A nanobody against a DUF302 domain-containing protein from Parvularcula

The target was a DUF302 domain-containing protein from Parvularcula, and the sequence used may be one domain of it. The binder was a 119-residue nanobody, and residues in both chains are numbered sequentially along the sequences shown, not by an antibody scheme.

Target sequence: MKKAIAAALGVALLAACSGDAPGPRPGDVAVEPQALAPRYVTEPSRFDHDETMRRLYEALDQRDLTVFAVIDHAAGAAQAGLELPEATVVIFGSPAFGTPLMQRDPLMAAELPLRAAVYQDKDGQVSVATTSILAMTRAYPALSEESQRLTRIRGNLDAIVREATGRER

Starting design: QVQLQESGGGLVQAGGSLRLSCAASGTGSRLPVMGWYRQAPGKQREWVAGILNSGSTQYADFVKGRFTISRDNAKNTVFLQMNSLKPEDTAVYYCNRALGLGSEGYDPWGKGTQVTVSS

Every structure and every outcome described here was computed: a structure prediction model's view of the interface decided each result, and no assay was run.

In the starting design, all three CDRs met a surface made of a target helix (His49 to Asp61), the neighboring strand (Thr66 to Val70) and nearby loops. From CDR1, Pro32 lay against the target's Tyr57, Asp61 and Val67, and Val33 against Tyr57. From CDR2, Leu52 sat on the target's Ala69, while the side chains of Asn53 and Ser54 hydrogen-bonded to the strand's backbone. From CDR3, Arg97 formed a salt bridge with the target's Glu58, Leu99 nestled among Asp50, Met53, Arg54 and Tyr57, and Tyr106 covered Arg54. The surface thus offered greasy patches, exposed backbone and a good deal of negative charge.

The first design combined two CDR1 substitutions, Arg30Leu and Val33His. Arg30 had sat loosely near the target's Asp61 and Asp64, and Val33 had rested on Tyr57. Once both were in the sequence, affinity was predicted to be much lower, and the incumbent stayed. The modelled complex no longer settled into a reliable arrangement, so no new contacts could be read. Losing a positive charge beside two aspartates may have contributed, but the pair was not separated.

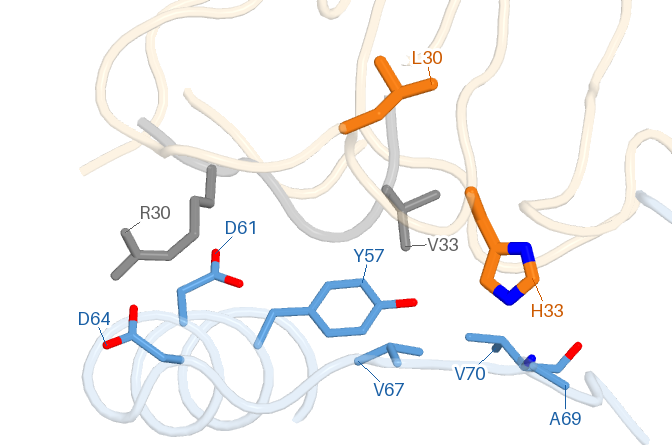
Close-up of Arg30Leu and Val33His, with the old side chains in gray, the new ones in orange and target residues including Tyr57, Asp61 and Asp64 in blue. Here and below, any dashes link polar atoms that lie close in one sampled model; the text goes by what most predictions agree on, which may be fewer bonds.

The second design paired Ser29Pro in CDR1 with Ser54Ala in CDR2. Ser29 had made only slight contact with the target's Asp61; the side chain of Ser54 had hydrogen-bonded to the backbone of Val67 and lain against Phe68. Binding to the target was assessed for the pair, and the variant was predicted to bind less strongly than the incumbent, which was kept. The new pose was too uncertain to interpret. Alanine cannot make a side-chain hydrogen bond, which is one plausible part of the loss.

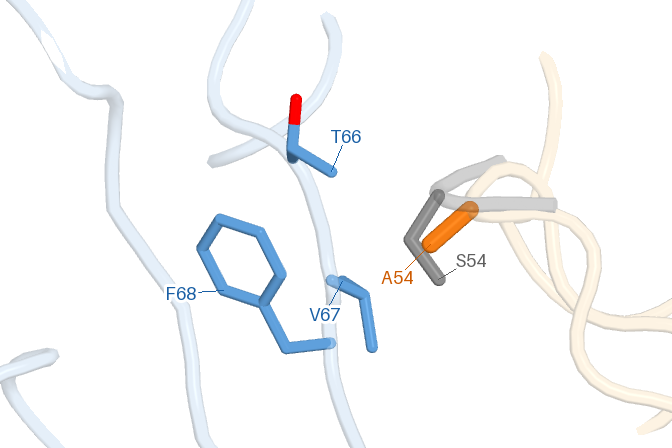
Close-up of Ser54Ala near the target's Thr66, Val67 and Phe68.

The third design returned to the same two positions with Ser29Phe and Ser54Pro, replacing the same light contact at Asp61 and the same hydrogen bond to the Val67 backbone. The prediction was that this pair weakened affinity for the target severely, so the incumbent was unchanged. Again the interface was not modelled with confidence. Proline, like alanine, has no side-chain group for that hydrogen bond, though the bulky phenylalanine may have mattered as well.

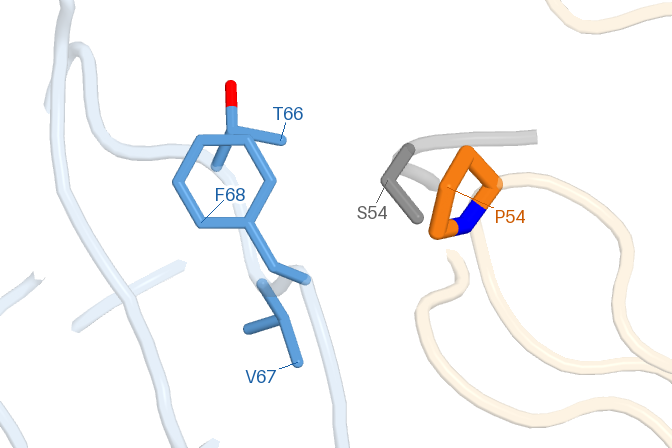
Close-up of Ser54Pro near the target's Thr66, Val67 and Phe68.

Next came a single substitution, Pro32Gly, at the CDR1 residue resting on the target's Tyr57, Asp61 and Val67. In this model it appeared to leave the binder far worse at binding the target, and the incumbent stood. No dependable pose emerged. Because this edit was alone, the predicted loss belonged to it; glycine has no side chain with which to cover Tyr57 and Val67, the likeliest reason.

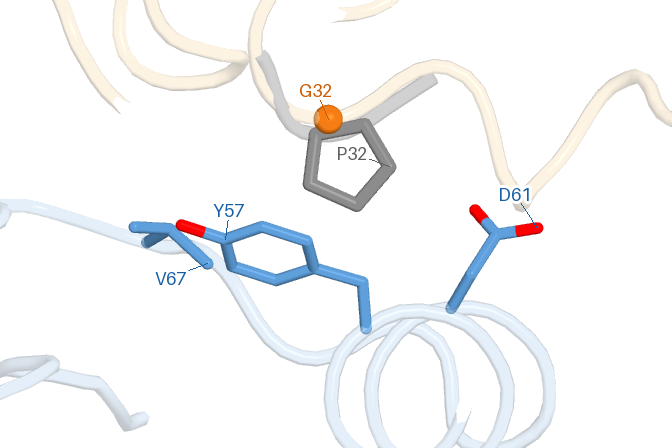
Close-up of Pro32Gly, laid onto the earlier design's pose, with the target's Tyr57, Asp61 and Val67.

The fifth design carried three substitutions: Arg30Asn and Pro32Phe in CDR1, and Tyr106Leu in CDR3. The old residues had, respectively, hovered near the target's Asp61 and Asp64, covered Tyr57, Asp61 and Val67, and lain on Arg54. Binding was evaluated computationally for the trio, which was predicted to hurt it badly, and the incumbent remained. The model gave no trustworthy contacts. Phenylalanine is much larger than proline and may have fitted poorly, but three simultaneous changes left the cause open.

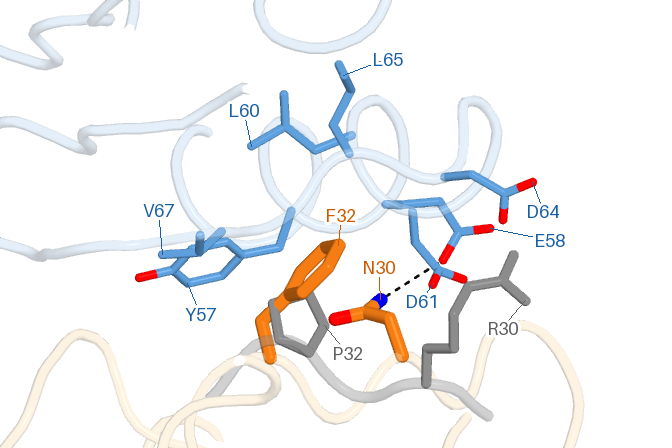
Close-up of Arg30Asn and Pro32Phe, with target residues including Tyr57, Asp61, Asp64 and Val67.

Tyr106Ser then tested the CDR3 position by itself, where the tyrosine had lain against the target's Arg54. As far as binding the target went, the substitution was predicted to be strongly detrimental, and the incumbent kept its tyrosine. The complex lost its well-defined pose. Serine is small and lacks the aromatic ring that had covered the arginine, which probably explains much of the drop.

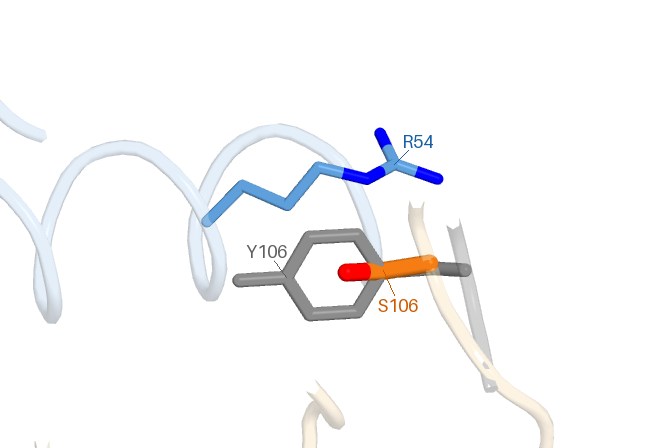
Close-up of Tyr106Ser beside the target's Arg54.

Gly100Lys was another single substitution in CDR3. Gly100 had made only passing contact with the target's Tyr57 and Val70. Once Gly100Lys was in the sequence, affinity was predicted to be higher, and this design became the incumbent. The lysine formed salt bridges with the target's Asp72 and Glu86 and lay along Val70, Asp72 and Thr88. A long, positively charged side chain likely suited this acidic pocket of the surface, where glycine had offered nothing.

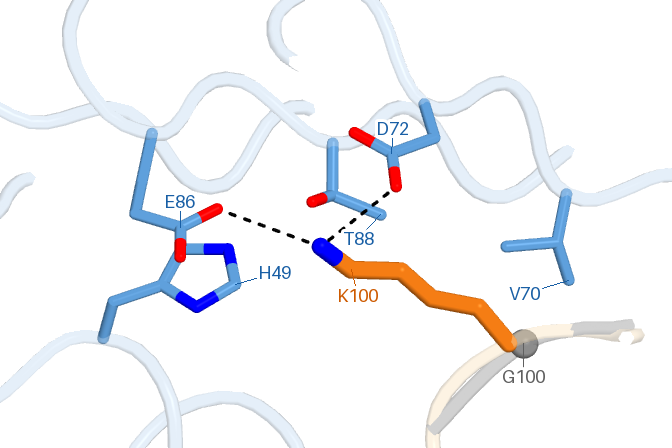
Close-up of Gly100Lys, with the target's His49, Val70, Asp72, Glu86 and Thr88.

The following design joined Ser29Lys and Arg30Ser. In the new incumbent, Ser29 still only grazed the target's Asp61, whereas Arg30 made a backbone hydrogen bond to Asp61, and its side chain bonded to the backbone of Asp64 and lay against that residue. Binding to the target was assessed, and the variant was predicted to bind about as strongly as the incumbent, which was retained. Both new residues touched Asp61 only lightly. The positive charge had moved one position rather than vanished, which may be why so little changed.

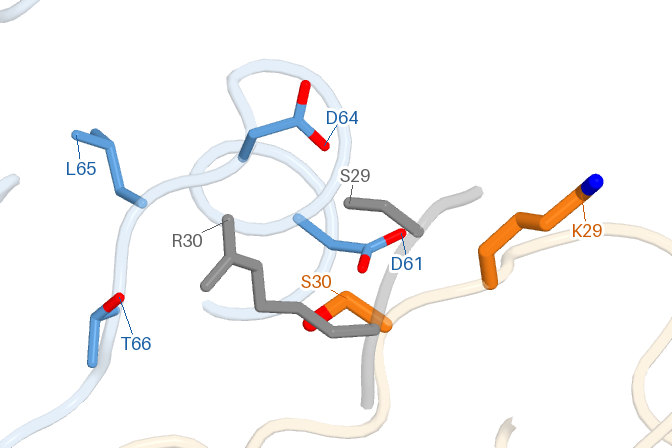
Close-up of Ser29Lys and Arg30Ser, with the target's Asp61, Asp64, Leu65 and Thr66.

Three substitutions followed together: Arg30Asn, Val33Leu and Leu52Ser. Arg30 held its contacts with the target's Asp61 and Asp64, Val33 rested on Tyr57, and Leu52 lay on Phe68 and Ala69. The combination was predicted to weaken affinity for the target by a wide margin, and it was not carried forward. Its pose could not be trusted. Putting a small polar serine where leucine had met a greasy patch is a reasonable suspect, but the trial did not isolate it.

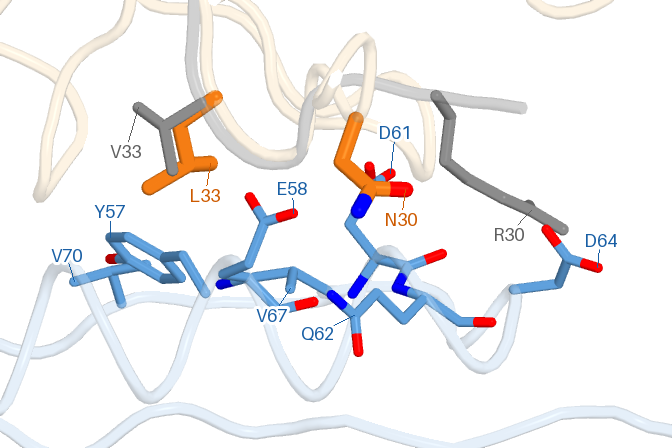
Close-up of Arg30Asn and Val33Leu, laid onto the earlier design's pose, with target residues including Tyr57, Asp61 and Asp64.

The tenth design combined Leu31Tyr in CDR1, Ser56Ala in CDR2 and Leu101Pro in CDR3. Leu31 had brushed the target's Asp61, Ser56 had brushed Phe68, and Leu101 had no lasting contact. In this model the trio appeared to leave the binder better at binding the target, and it became the incumbent. Tyr31 now lay against the target's Tyr57 and Pro101 against Val70, while Ala56 stayed just within reach of Phe68. The added aromatic and nonpolar contacts probably helped, though credit could not be divided among the three.

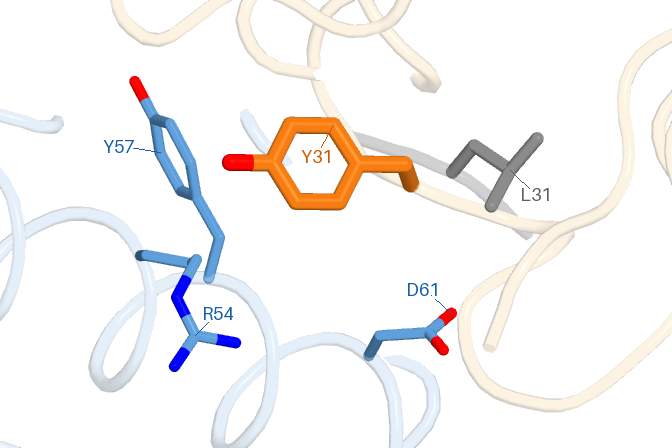
Close-up of Leu31Tyr, with the target's Arg54, Tyr57 and Asp61.

Asn53Leu was tried alone in CDR2. The side chain of Asn53 had hydrogen-bonded to the backbone of the target's Leu65 and Val67 and covered Thr66. Binding was evaluated in the model for this substitution, which was predicted to hurt it greatly, so the incumbent was kept. Leu53 only skimmed the same three residues. Ser54 also lost its hydrogen bond to the Val67 backbone, and Leu52 its contact with Val67, while Arg30 gained a salt bridge with Asp61. Leucine cannot hydrogen-bond through its side chain, so the strand's backbone likely went unsatisfied.

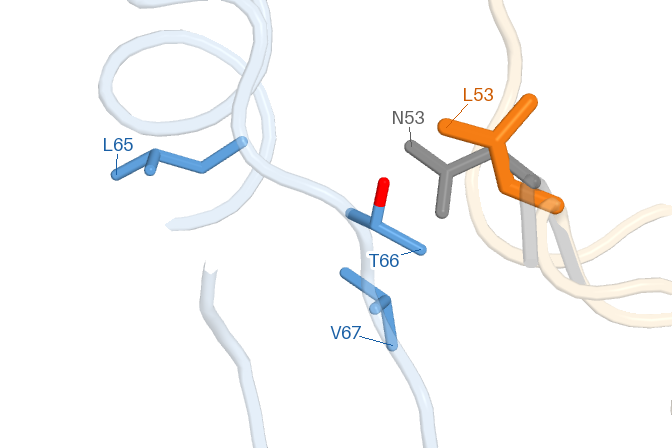
Close-up of Asn53Leu at the target's Leu65, Thr66 and Val67.

The next design held Tyr31Ser, Leu52Phe and Ser54Tyr. Tyr31 had rested on the target's Tyr57, Leu52 on Val67, Phe68 and Ala69, and Ser54 had bonded to the Val67 backbone while touching Phe68. As far as binding the target went, the combination was predicted to be heavily detrimental, and the incumbent did not change. No reliable contacts could be read. Two much bulkier side chains in CDR2 may have crowded the strand, an inference the combined result could not confirm.

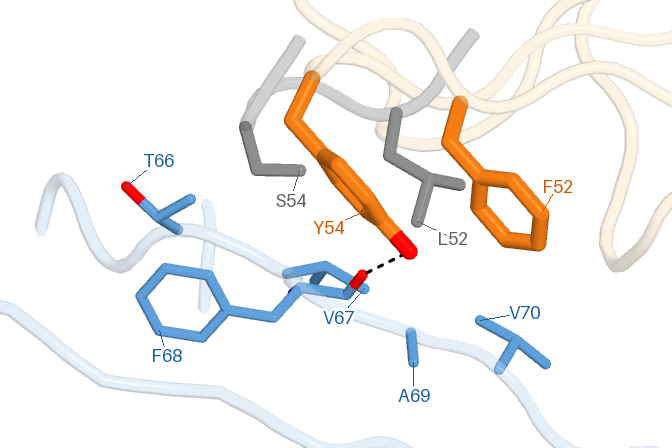
Close-up of Leu52Phe and Ser54Tyr, with the target's Thr66, Val67, Phe68, Ala69 and Val70.

Leu99Asp was a lone change in CDR3. Leu99 had been surrounded by the target's Asp50, Met53, Arg54 and Tyr57, with its backbone hydrogen-bonded to Tyr57. Once Leu99Asp was in the sequence, affinity was predicted to be lower, and the leucine was kept. The backbone bond survived and Leu52 picked up a contact with Val70, but the new aspartate sat close to Asp50. Placing like charges together, and giving up a nonpolar side chain, probably cost more than was gained.

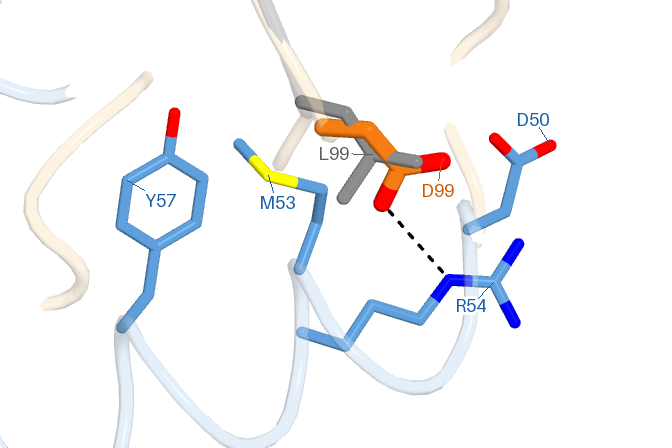
Close-up of Leu99Asp, with the target's Asp50, Met53, Arg54 and Tyr57.

The following design brought together Gly28Ser, Arg30Val and Leu52Ile. Gly28 had lightly touched the target's Asp61, Arg30 had formed a salt bridge with Asp64, and Leu52 had covered Val67, Phe68 and Ala69. Binding to the target was assessed, and the variant was predicted to bind less strongly than the incumbent, which stayed in place. Ser28 found no stable partner, Val30 only grazed Asp61, and Ile52 lost Phe68. Asn53 lost its bond to the Leu65 backbone, though Ser29 gained one with Asp61. The missing salt bridge is a likely contributor, not a proven one.

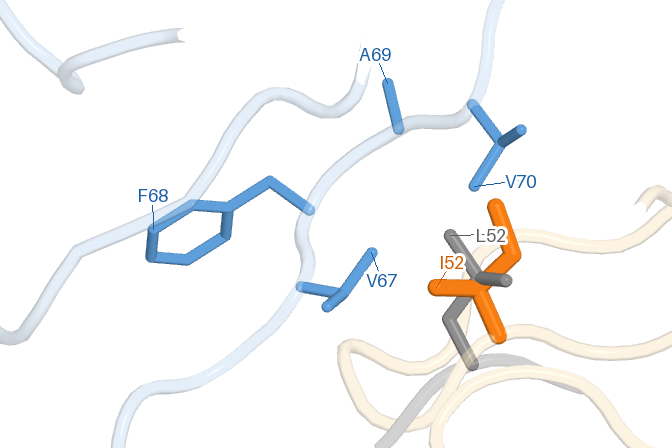
Close-up of Leu52Ile, with the target's Val67, Phe68, Ala69 and Val70.

Leu52Phe returned in a design with Ala98Glu and Lys100His. Leu52 had lain on the target's Val67, Phe68 and Ala69, Ala98 had slightly touched Tyr57, and Lys100 had held its salt bridges with Asp72 and Glu86. The three together were predicted to weaken affinity for the target drastically, and none was carried forward. The pose was not dependable. Histidine is shorter than lysine and usually carries less positive charge, so it may have served the acidic pocket poorly, but the other edits could also have been responsible.

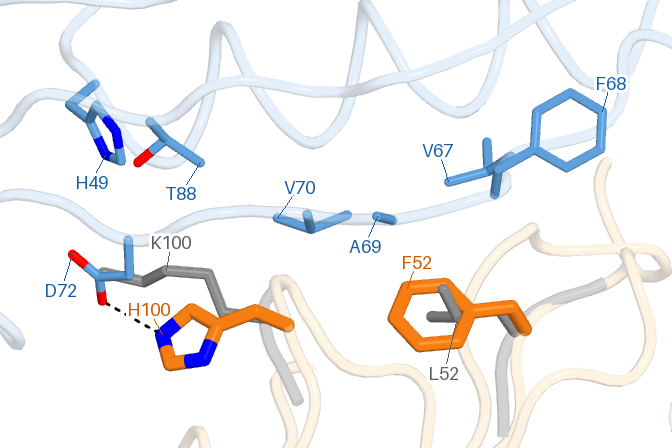
Close-up of Leu52Phe and Lys100His, with target residues including Phe68, Ala69, Asp72 and Thr88.

Gly28Arg, Ser54Ala and Leu99Asn made up the next design, altering the light touch on the target's Asp61, the side-chain hydrogen bond to the Val67 backbone, and the nonpolar contacts around Met53 and Tyr57. In this model the trio appeared to leave the binder worse at binding the target, so the incumbent held. Arg28 did reach a salt bridge with Asp64 and contacts with Gln62, but Arg30 lost its own salt bridge there. Ala54 kept a backbone-to-backbone bond with Val67, and Asn99 bonded to the Asp50 backbone but kept only Met53 of its former side-chain contacts. The new polar contacts apparently did not repay the lost nonpolar ones.

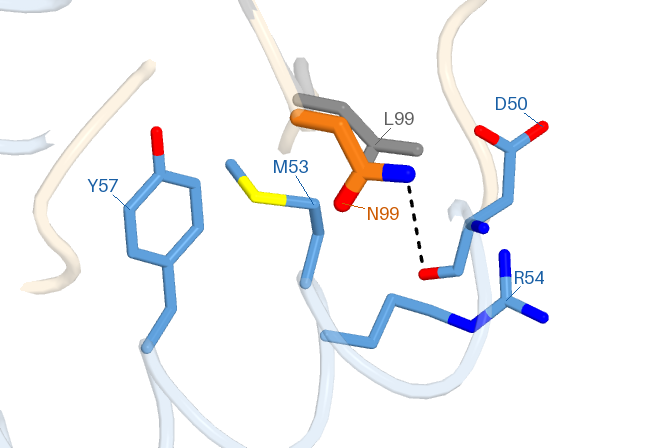
Close-up of Leu99Asn, with the target's Asp50, Met53, Arg54 and Tyr57.

The last design paired Gly28Thr with Val33Leu, both in CDR1. Gly28 had only skimmed the target's Asp61, and Val33 had rested on Tyr57. Binding was evaluated computationally for the pair, which was predicted to help it, and the design became the incumbent. Thr28 hydrogen-bonded to Asp61 and lay against it, while Leu33 touched Tyr57 more lightly than valine had, and Lys100 lost its contact with Val70. The new polar contact at Asp61 is the likelier source of the gain, though the pair was never split.

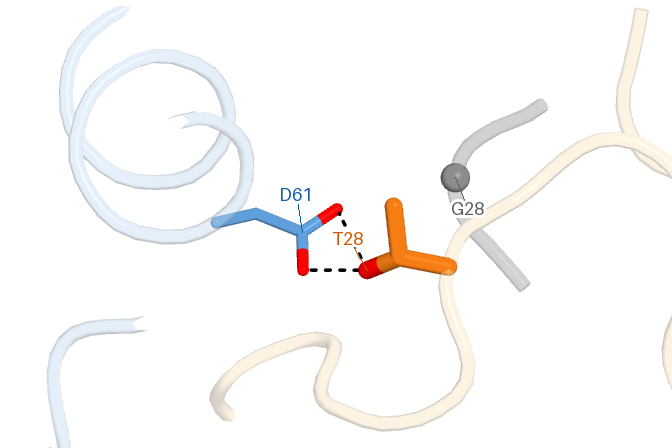
Close-up of Gly28Thr at the target's Asp61, with the old binder laid onto the new pose.

That design was the overall best, predicted to bind far more strongly than the start. It carried Gly28Thr, Leu31Tyr, Val33Leu, Ser56Ala, Gly100Lys and Leu101Pro.

Final design: QVQLQESGGGLVQAGGSLRLSCAASGTTSRYPLMGWYRQAPGKQREWVAGILNSGATQYADFVKGRFTISRDNAKNTVFLQMNSLKPEDTAVYYCNRALKPGSEGYDPWGKGTQVTVSS

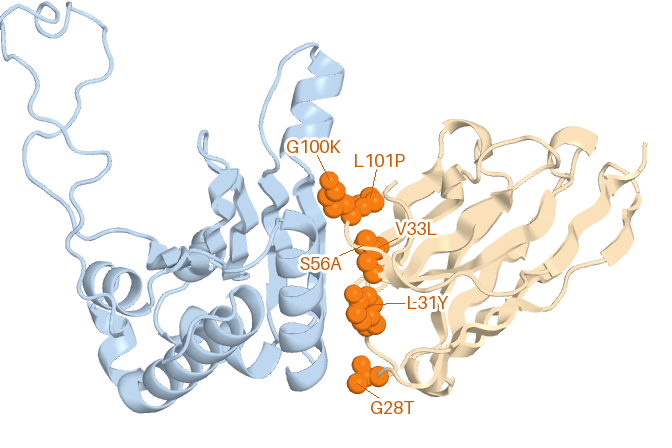
The whole final complex, with the target in pale blue, the binder in pale orange and the side chains that differ from the start as orange spheres.

Taken together, the predictions favored a binder that matched three features of this target. The first was its negative charge. Lysine at binder position 100, facing the target's Asp72 and Glu86, was the clearest gain, since it was tested alone. Arg97 stayed paired with the target's Glu58 throughout and was never varied. Arg30 ended in a salt bridge with Asp64; designs that replaced it mostly fared worse, always alongside other changes, but moving the charge to position 29 was tolerated. Threonine at 28 suited Asp61 in a winning pair, whereas serine and arginine there appeared only in losing combinations.

The second was the exposed backbone of the target strand around Leu65 and Val67. Asn53 was needed there, as its replacement by leucine alone showed. Ser54 probably called for a small side chain able to hydrogen-bond, since alanine, proline and tyrosine all appeared in losing designs, though never alone.

The third was the nonpolar and aromatic surface around Tyr57 and Arg54. Pro32, Leu99 and Tyr106 each had support from a single substitution that lost. Leu52 looked best left as leucine, with the caveat that every change there came in company, and Tyr31 and Pro101 arrived together in a winning design.

What the predictions advised against was acidic side chains near the target's Asp50, loss of the side chain at 32 or the aromatic ring at 106, and a greasy residue in place of Asn53. Bulky aromatic residues at 52 or 54 also looked risky, on less certain evidence.